Student: The target is an ACT domain-containing protein from Brassicaceae.

Target sequence: MSFLGEMGNYSERSSSLLPKLSIYSRDSTIEMNLIMDLNMKRVMLHELVSVFEEEGAQVINANLQNLNDRMIIYTIVGQAIICRIGIDPSRIEERVRDLIF

Starting antibody Fv, heavy chain (HC) and light chain (LC): VH: EVQLQESGPGLVKPSETLSLTCTVSGDSVSEYRWNWIRQPPGRALEWMGYISYSGKTYYSLSLRSRITISRDTSKNQYSLRLSSVTAADTAMYYCALKVLKNSGLDYWGQGTTVTVSS VL: DIVLTQSPSSLSASVGDRVTITCRASESLIKKGNNYLHWFQQKPGKAPKLLIYLADSLQSGVPSRFSGSGSGTDFTLTISSLQPEDFATYYCQQSKSDLYTFGQGTKLEIK

Predicted structure:
């Protein structure tokens, strides 16, 4: 079940529920999906990438895609640069939320 | 759609603690910034404080010594306590939501009147 | 605290008039390229309604006759053609600081 499918259903209930952020981590990989309203002033993709890199995650995929005429999704996949240090998903989530909320 | 509803006693005795609850529906109280604002009769809006998604609280300087804002995620509510009230605390009290750092106060409750009187 | 001073405190105008209300902040409201100043409308007995956020962005569902302008310390709310339903008190509010403040309000009355 993809994150995008579930978020599409949420837009039918209330457009005021944006933004939606999910962070998923497994092994040394962390994936972030952020859905935002196109018309709101928002954080830039490079700012999100910087958070990942500063927290020790090498960004291996960063994508920005319109879902419709109101919604945009940011997808960022990062991988631990130093395996024995790892990645702190909670720290990344905290810093991303601080950029948005 | 997100909805906010204030509840609590309409009458509080001087020196006691004013307690109000905001019940949230349509979204989670563990997200965003949840505010309390008051307005004495015929006067300007006064921001009191907010609790953030992280649980951190921010209070106006004039109320800092008497105010507590907390939340109950199991009931999807957040609350205001204002201790040692006087007649100056008689006001309409609003709960309000700020969704984004880069938004305004997007959603408001309808307000509830609290009178401080013997 | 960041003090917001609105001008005028009250005014009277006719339907169809262009109305301007100003808000002056005691310090710059710019942070990372945004002006953290918002405008609200409040009718008697009702909760405030957000009109403009970040100085010049129109809130969804607000008529286009409302506009905001200004930067730094000086901000203006404009109603381009006053309608009977615009009869209200208007407030500016800042969120540059985590300790928010409101202006004292401007009461708009119809002549």
């Amino acid at each position: 079940m993809s994150f995008l499918g579930e978020m599409g259903n949420y837009s039918e209930r209330s457009s005021s529920l944006l933004p939606k952020l999910s962070i998923y981590s497994r092994d040394s990989t962390i994936e972030m999906n952020l859905i935002m309203d196109l018309n709101m002033k928002r954080v830039m993709l490079h700012e999100l990438v910087s958070v990942f890199e500063e927290e020790g995650a090498q960004v291996i995929n960063a994508n920005l895609q319109n879902l419709n005429d109101r919604m945009i999704i940011y997808t960022i996949v990062g991988q631990a640069i130093i395996c024995r240090i790892g990645i702190d998903p909670s720290r990344i989530e905290e810093r991303v939320r601080d950029l948005i909320f | 759609e997100v909805q906010l509803q204030e509840s609590g006693p309409g009458l509080v005795k001087p020196s006691e603690t004013l307690s109000l609850t905001c019940t949230v529906s349509g979204d989670s109280v563990s997200e965003y910034r949840w505010n309390w604002i008051r307005q004495p009769p015929g006067r300007a809006l006064e921001w009191m404080g907010y609790i953030s998604y992280s649980g951190k609280t921010y209070y106006s300087l004039s109320l800092r010594s008497r105010i507590t804002i907390s939340r109950d995620t199991s009931k999807n509510q957040y609350s205001l306590r204002l201790s040692s009230v006087t007649a100056a605390d008689t006001a309409m009290y609003y709960c309000a939501l700020k969704v984004l750092k880069n938004s305004g106060l997007d959603y408001w409750g309808q307000g509830t009147t609290v009178t401080v009187s013997s | 605290d960041i003090v917001l001073t609105q001008s005028p405190s009250s005014l009277s105008a006719s339907v169809g008039d262009r109305v301007t209300i100003t808000c002056r902040a005691s310090e710059s409201l710019i942070k990372k390229g945004n002006n953290y100043l918002h405008w609200f409308q409040q009718k008697p007995g009702k909760a405030p309604k957000l009109l403009i956020y970040l100085a010049d962005s129109l809130q969804s569902g607000v008529p286009s006759r409302f506009s905001g302008s200004g930067s730094g310390t000086d901000f203006t709310l404009t109603i381009s053609s006053l309608q009977p339903e615009d009869f209200a008190t208007y407030y500016c509010q800042q969120s540059k600081s985590d300790l928010y403040t409101f202006g004292q309000g401007t009461k708009l009355e119809i002549k």

Tutor: All structures and binding effects here are computed estimates that have not been tested by experiment.

Student: Numbering each chain sequentially, what does HC Y53→R/L100→S do?

Tutor: It is predicted to boost binding. In CDR-H2, Y53 lies against target R97 and F101 and hydrogen-bonds to D98. Arginine instead forms salt bridges with target E94 and D98, though it sits close to the like charge of R97. In CDR-H3, the smaller serine keeps target P19 and F101, giving up M40 for I100. HC K101 also gains contact with target L99, and LC K32 pairs with target E47. The new charge pairs may help, but neither mutation can be credited alone. This variant becomes the reference.

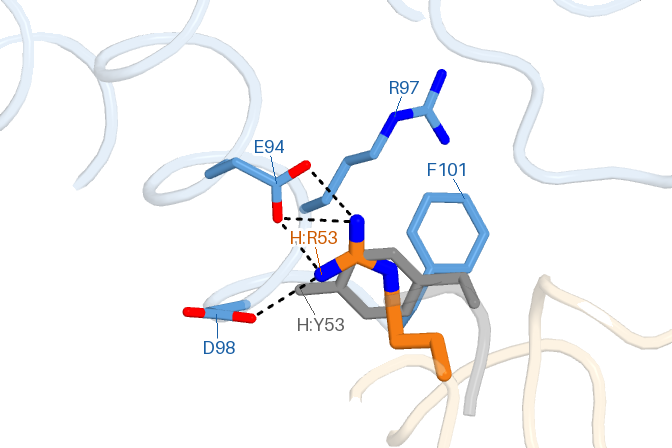
HC Y53→R near target E94, R97, D98 and F101, with the old side chain gray, the new one orange and target residues blue. Dashes in these pictures mark polar contacts in a single prediction; a bond that most other predictions lack is treated as absent in the text.

Student: How about HC Y32→Q with LC Y53→R?

Tutor: Predicted affinity decreases sharply. HC Y32, in CDR-H1, hydrogen-bonds to target S15 and rests against L17 and F101, while the framework residue LC Y53 lies on target N39 and M40. The variant has no reliable modeled placement, so its new contacts are unknown. Losing either aromatic surface could be responsible, and both tyrosines stay.

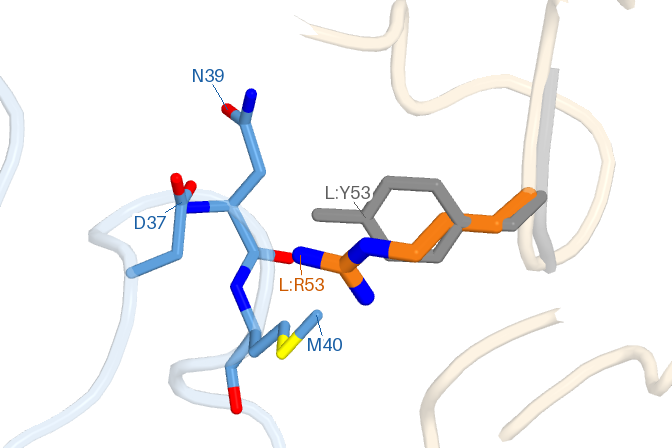
LC Y53→R beside target D37, N39 and M40, with the variant overlaid on the reference pose.

Student: What happens with HC V99→K/K101→R?

Tutor: This is a much poorer predicted binder. In the reference CDR-H3, V99 touches target L17. K101 hydrogen-bonds to the backbone of target D98, lies along L99, I100 and F101, and shares a backbone hydrogen bond with I100. The variant's position is uncertain, but a new charge beside a leucine and a bulkier charged group among nonpolar residues could each be costly.

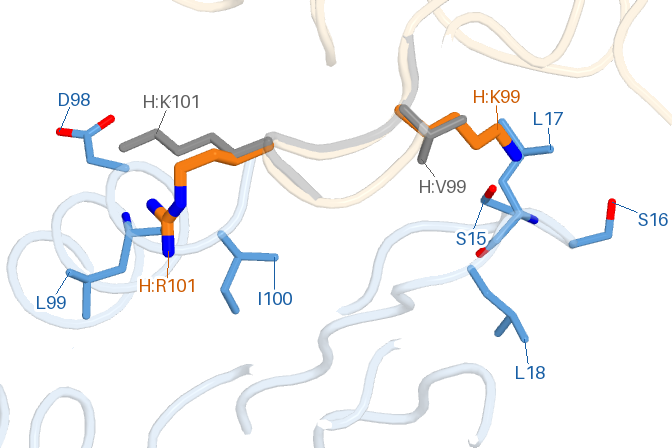
HC V99→K/K101→R overlaid on the reference pose, near target L17, L18, D98, L99 and I100.

Student: And HC R53→Y/K101→A?

Tutor: That is expected to reduce affinity greatly, and no dependable pose emerges. Restoring tyrosine removes the charge that pairs with target E94 and D98, while alanine offers little surface to target L99, I100 and F101. Their separate costs are unknown, and the reference stands.

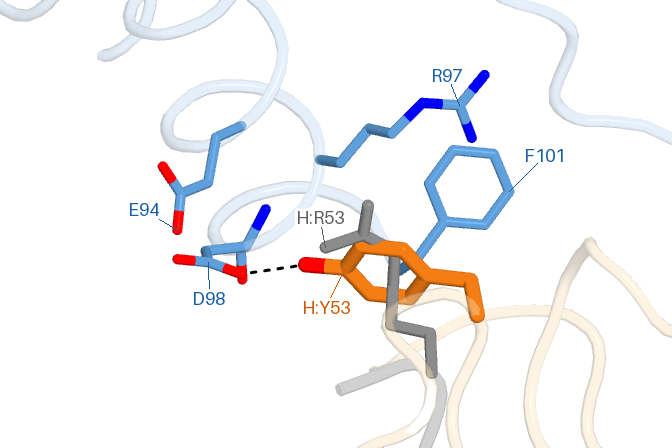
HC R53→Y with target E94, R97, D98 and F101.

Student: What does LC L58→A do?

Tutor: Predicted affinity is essentially unchanged. This CDR-L2 residue only grazes target N39 as either leucine or alanine, so the larger side chain probably contributes little. The mutation is not kept.

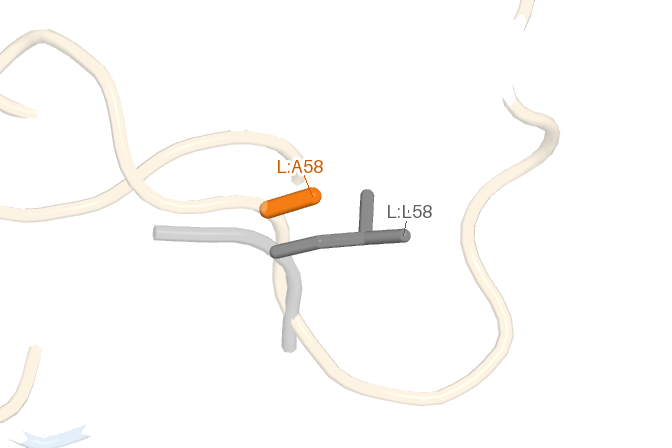
LC L58→A, with no target residue near enough to be drawn.

Student: How does HC Y32→H/R53→Y fare?

Tutor: It is predicted to diminish binding. Histidine is a smaller, more polar ring than the tyrosine that spans target S15, L17 and F101, and position 53 again loses its charge. Either might matter, but the modeled complex is too uncertain to show what replaces the old contacts.

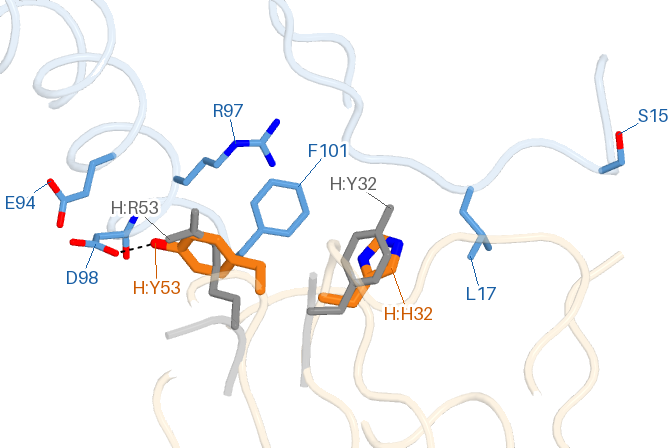
HC Y32→H/R53→Y among target S15, L17, E94, R97, D98 and F101.

Student: What about HC K101→H with LC N34→K?

Tutor: The pair makes a far poorer predicted binder, with no settled orientation on the target. Histidine may fit badly where the lysine runs along target L99, I100 and F101. LC N34, in CDR-L1, touches target R42, so lysine there could bring positive charges together. Both explanations are inferences, and neither mutation is adopted.

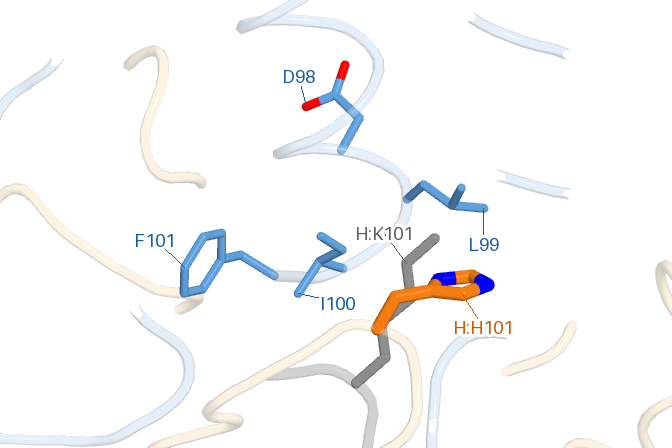
HC K101→H next to target D98, L99, I100 and F101.

Student: And LC S57→I?

Tutor: It is about as good a predicted binder as the reference. Serine in CDR-L2 just brushes target N39, and isoleucine makes fuller contact. Extra nonpolar surface against this polar residue apparently earns little, so serine stays.

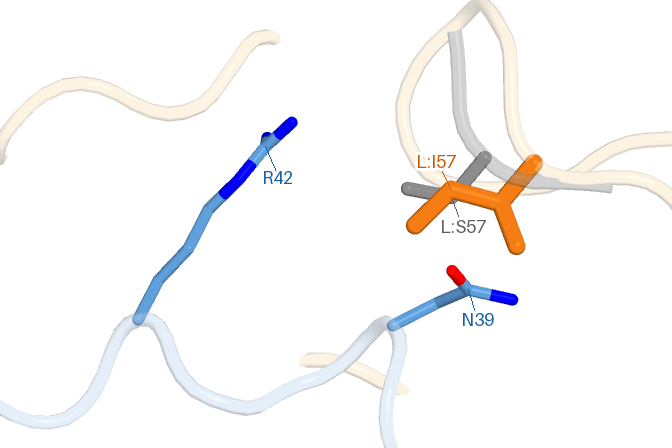
LC S57→I near target N39 and R42.

Student: What is the effect of HC Y32→V?

Tutor: Predicted affinity decreases steeply, and this time a single mutation is responsible. The variant cannot be placed with confidence, but valine lacks both the hydroxyl for hydrogen bonding and the broad ring that reaches target L17 and F101. Being hydrophobic seems insufficient here.

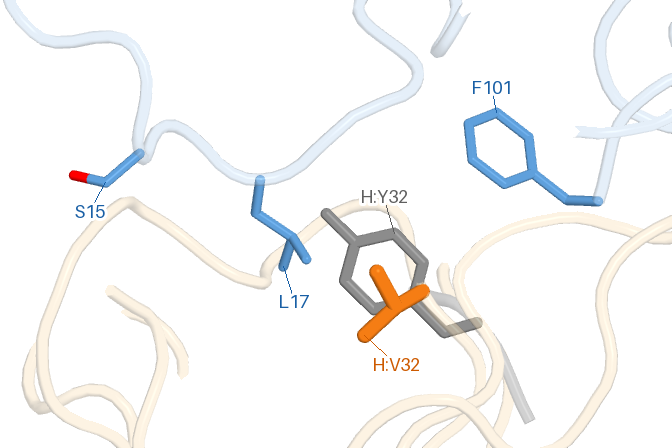
HC Y32→V with target S15, L17 and F101.

Student: What comes of HC R53→F/K101→V?

Tutor: It is predicted to boost binding greatly. Phenylalanine gives up the salt bridges to target E94 and D98, ends the like-charge encounter with R97, and lies against R97 and F101. Valine loses the hydrogen bond to target D98 but keeps the contacts with L99, I100 and F101, including the backbone bond to I100.

CDR-H1 gains as well: HC D27 pairs with target K20, and HC Y32 hydrogen-bonds to the backbone of target L17 and P19. HC S100 loses touch with target I100 and F101.

Neither positive charge is therefore essential. A compact, branched side chain may suit this nonpolar patch better than alanine, histidine or arginine, although every change at HC 101 comes with another mutation. This is the new reference.

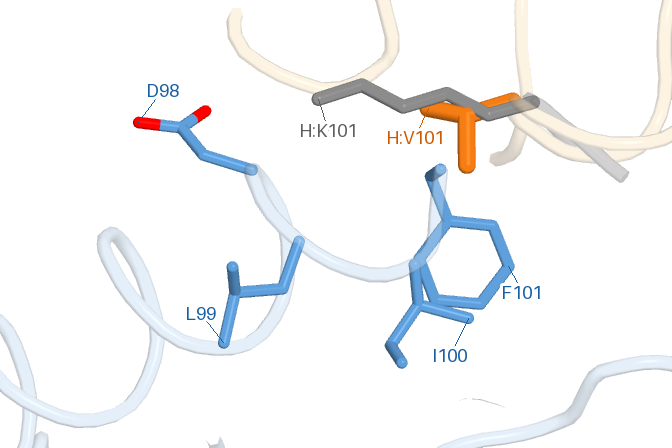
HC K101→V beside target D98, L99, I100 and F101.

Student: How about HC D27→T with LC K32→T?

Tutor: That is expected to reduce affinity. HC D27 hydrogen-bonds to target S15, touches L17 and forms a salt bridge with K20, whereas threonine keeps only L17. In CDR-L1, K32 pairs with target E47, and its replacement makes no lasting contact. HC Y32 also loses a hydrogen bond to target K20. The lost charge pairs are a plausible cause, though their shares cannot be separated.

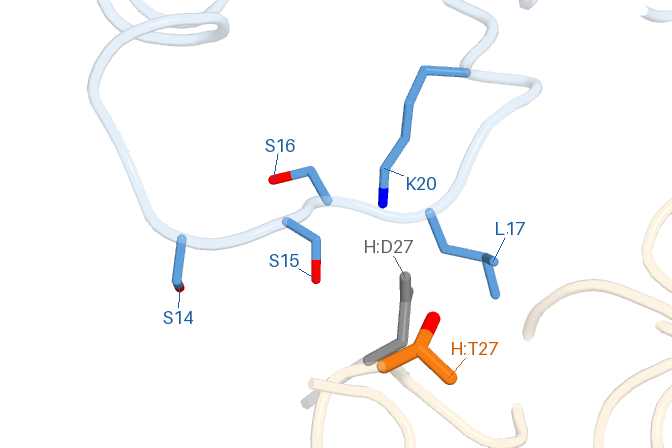
HC D27→T near target S14, S15, S16, L17 and K20.

Student: What does HC D27→Y do?

Tutor: Predicted affinity decreases markedly. Tyrosine lies against target S16 and L17 and hydrogen-bonds to their backbone, and LC D56 gains a salt bridge with target K41. However, position 27 no longer pairs with target K20, HC V2 loses target L17, and HC Y32 stops packing against L17 and P19. The ring's new contacts apparently cannot make up for the missing charge and the disturbed neighbors.

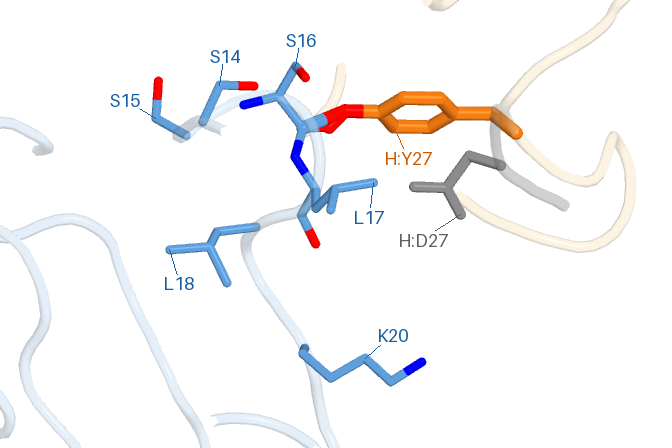
HC D27→Y with target S14 through L18 and K20.

Student: And HC E31→I?

Tutor: It is predicted to diminish binding severely. This CDR-H1 glutamate forms a salt bridge with target R97, while isoleucine touches F101 instead. LC D56 again pairs with target K41, but HC D27 loses target K20, and HC Y32 loses its hydrogen bonds to the backbone of target L17 and P19. The acid may help hold the whole loop in position, and it stays.

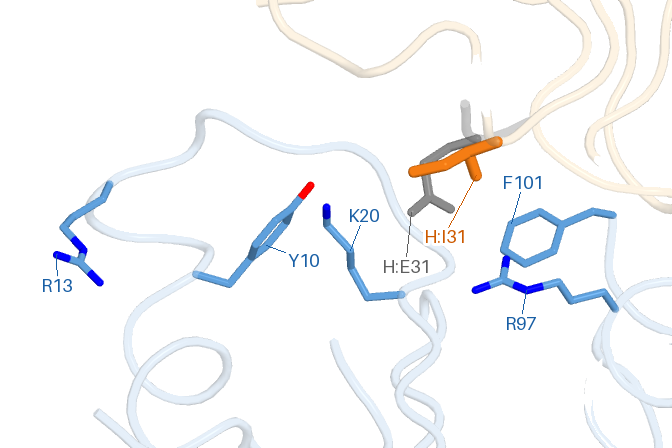
HC E31→I among target Y10, R13, K20, R97 and F101.

Student: What happens with HC V99→L?

Tutor: Leucine is expected to enhance affinity. Valine contacts target L17 and P19, while leucine keeps L17 and trades P19 for M40. Its longer reach probably fits this nonpolar surface better, which is also consistent with the poor prediction for the variant carrying lysine here. The mutation joins the reference.

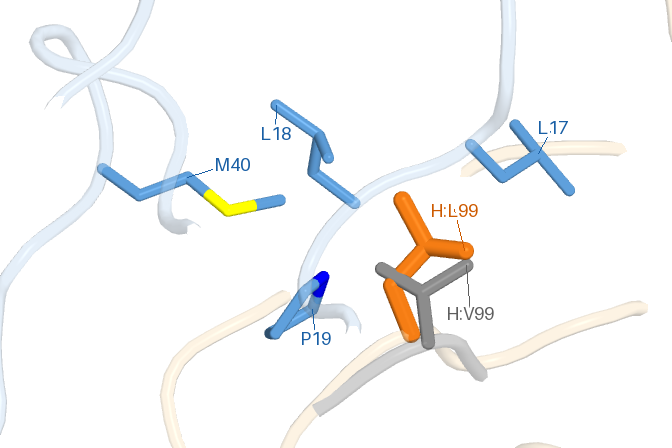
HC V99→L beside target L17, L18, P19 and M40.

Student: How does HC Y32→H/S100→D compare?

Tutor: It is a much poorer predicted binder, and its placement is unresolved. HC Y32 now packs against target L17, P19 and F101 and hydrogen-bonds to K20 and the backbone of L17 and P19. Histidine is unlikely to do all that. Aspartate would also put a charge where serine meets nonpolar target P19, so either mutation could contribute.

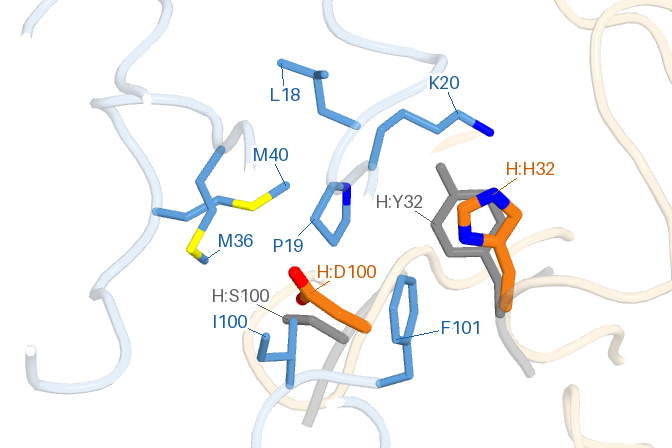
HC Y32→H/S100→D near target P19, K20, M40, I100 and F101.

Student: What about HC D27→H?

Tutor: Predicted affinity decreases substantially. Histidine keeps the contact with target L17 but not the salt bridge to K20. HC E31 also loses target R97, and HC Y32 loses its packing on target P19 and its hydrogen bond to K20. As with threonine and tyrosine, removing this acid seems to unsettle the surrounding CDR-H1 contacts, so aspartate stays.

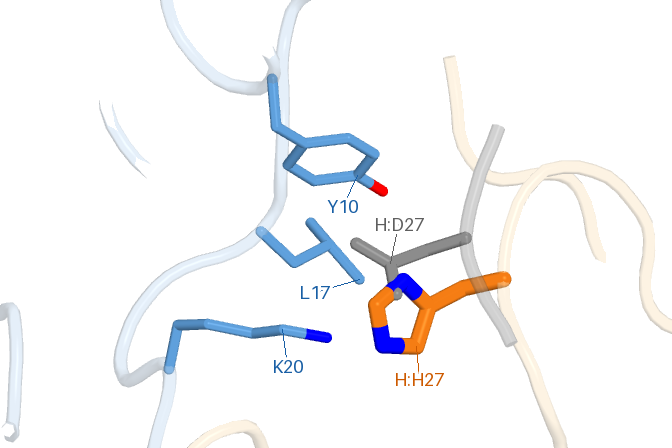
HC D27→H with target Y10, L17 and K20.

Student: Which design comes out best overall?

Tutor: The one carrying HC Y53→F/V99→L/L100→S/K101→V, with the LC unchanged. It is a far better predicted binder than the starting antibody, and its interface is modeled with confidence.

Its sequence is: VH: EVQLQESGPGLVKPSETLSLTCTVSGDSVSEYRWNWIRQPPGRALEWMGYISFSGKTYYSLSLRSRITISRDTSKNQYSLRLSSVTAADTAMYYCALKLSVNSGLDYWGQGTTVTVSS VL: DIVLTQSPSSLSASVGDRVTITCRASESLIKKGNNYLHWFQQKPGKAPKLLIYLADSLQSGVPSRFSGSGSGTDFTLTISSLQPEDFATYYCQQSKSDLYTFGQGTKLEIK

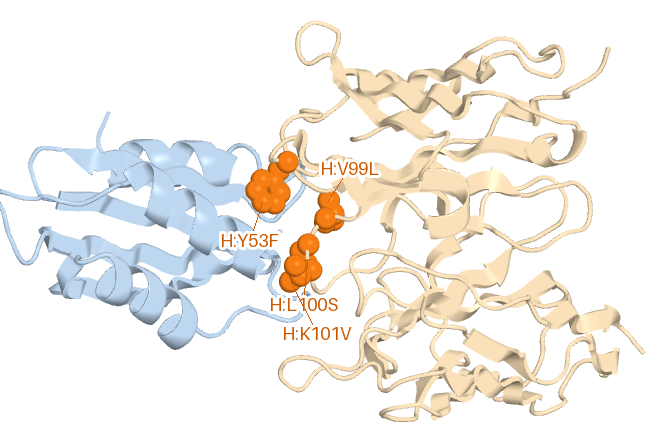
The whole final complex, with the target pale blue, the binder pale orange and side chains that differ from the start as orange spheres.

Student: What does this target want from a binder?

Tutor: The predictions favor a nonpolar center flanked by matched charges, supplied mostly by the HC. In CDR-H1, they favor acids at 27 and 31, facing target K20 and R97, and tyrosine at 32, which combines packing on target L17, P19 and F101 with hydrogen bonds.

Leucine is favored at HC 99, against target L17 and M40. HC F53 on target R97 and F101, HC V101 on target I100 and F101, and the small HC S100 on target P19 complete the center, though their evidence comes from paired mutations. HC R33 bonds to the backbone of target F101 but is never varied.

On the LC, K32 pairs with target E47 and Y53 bonds to the backbone of target N39. Both look worth keeping, with the same caveat about pairs, while the changes at LC 57 and 58 make little predicted difference.

The models argue against shrinking HC Y32, removing either CDR-H1 acid even in exchange for more packing, and, more tentatively, placing charged side chains at HC 99 to 101.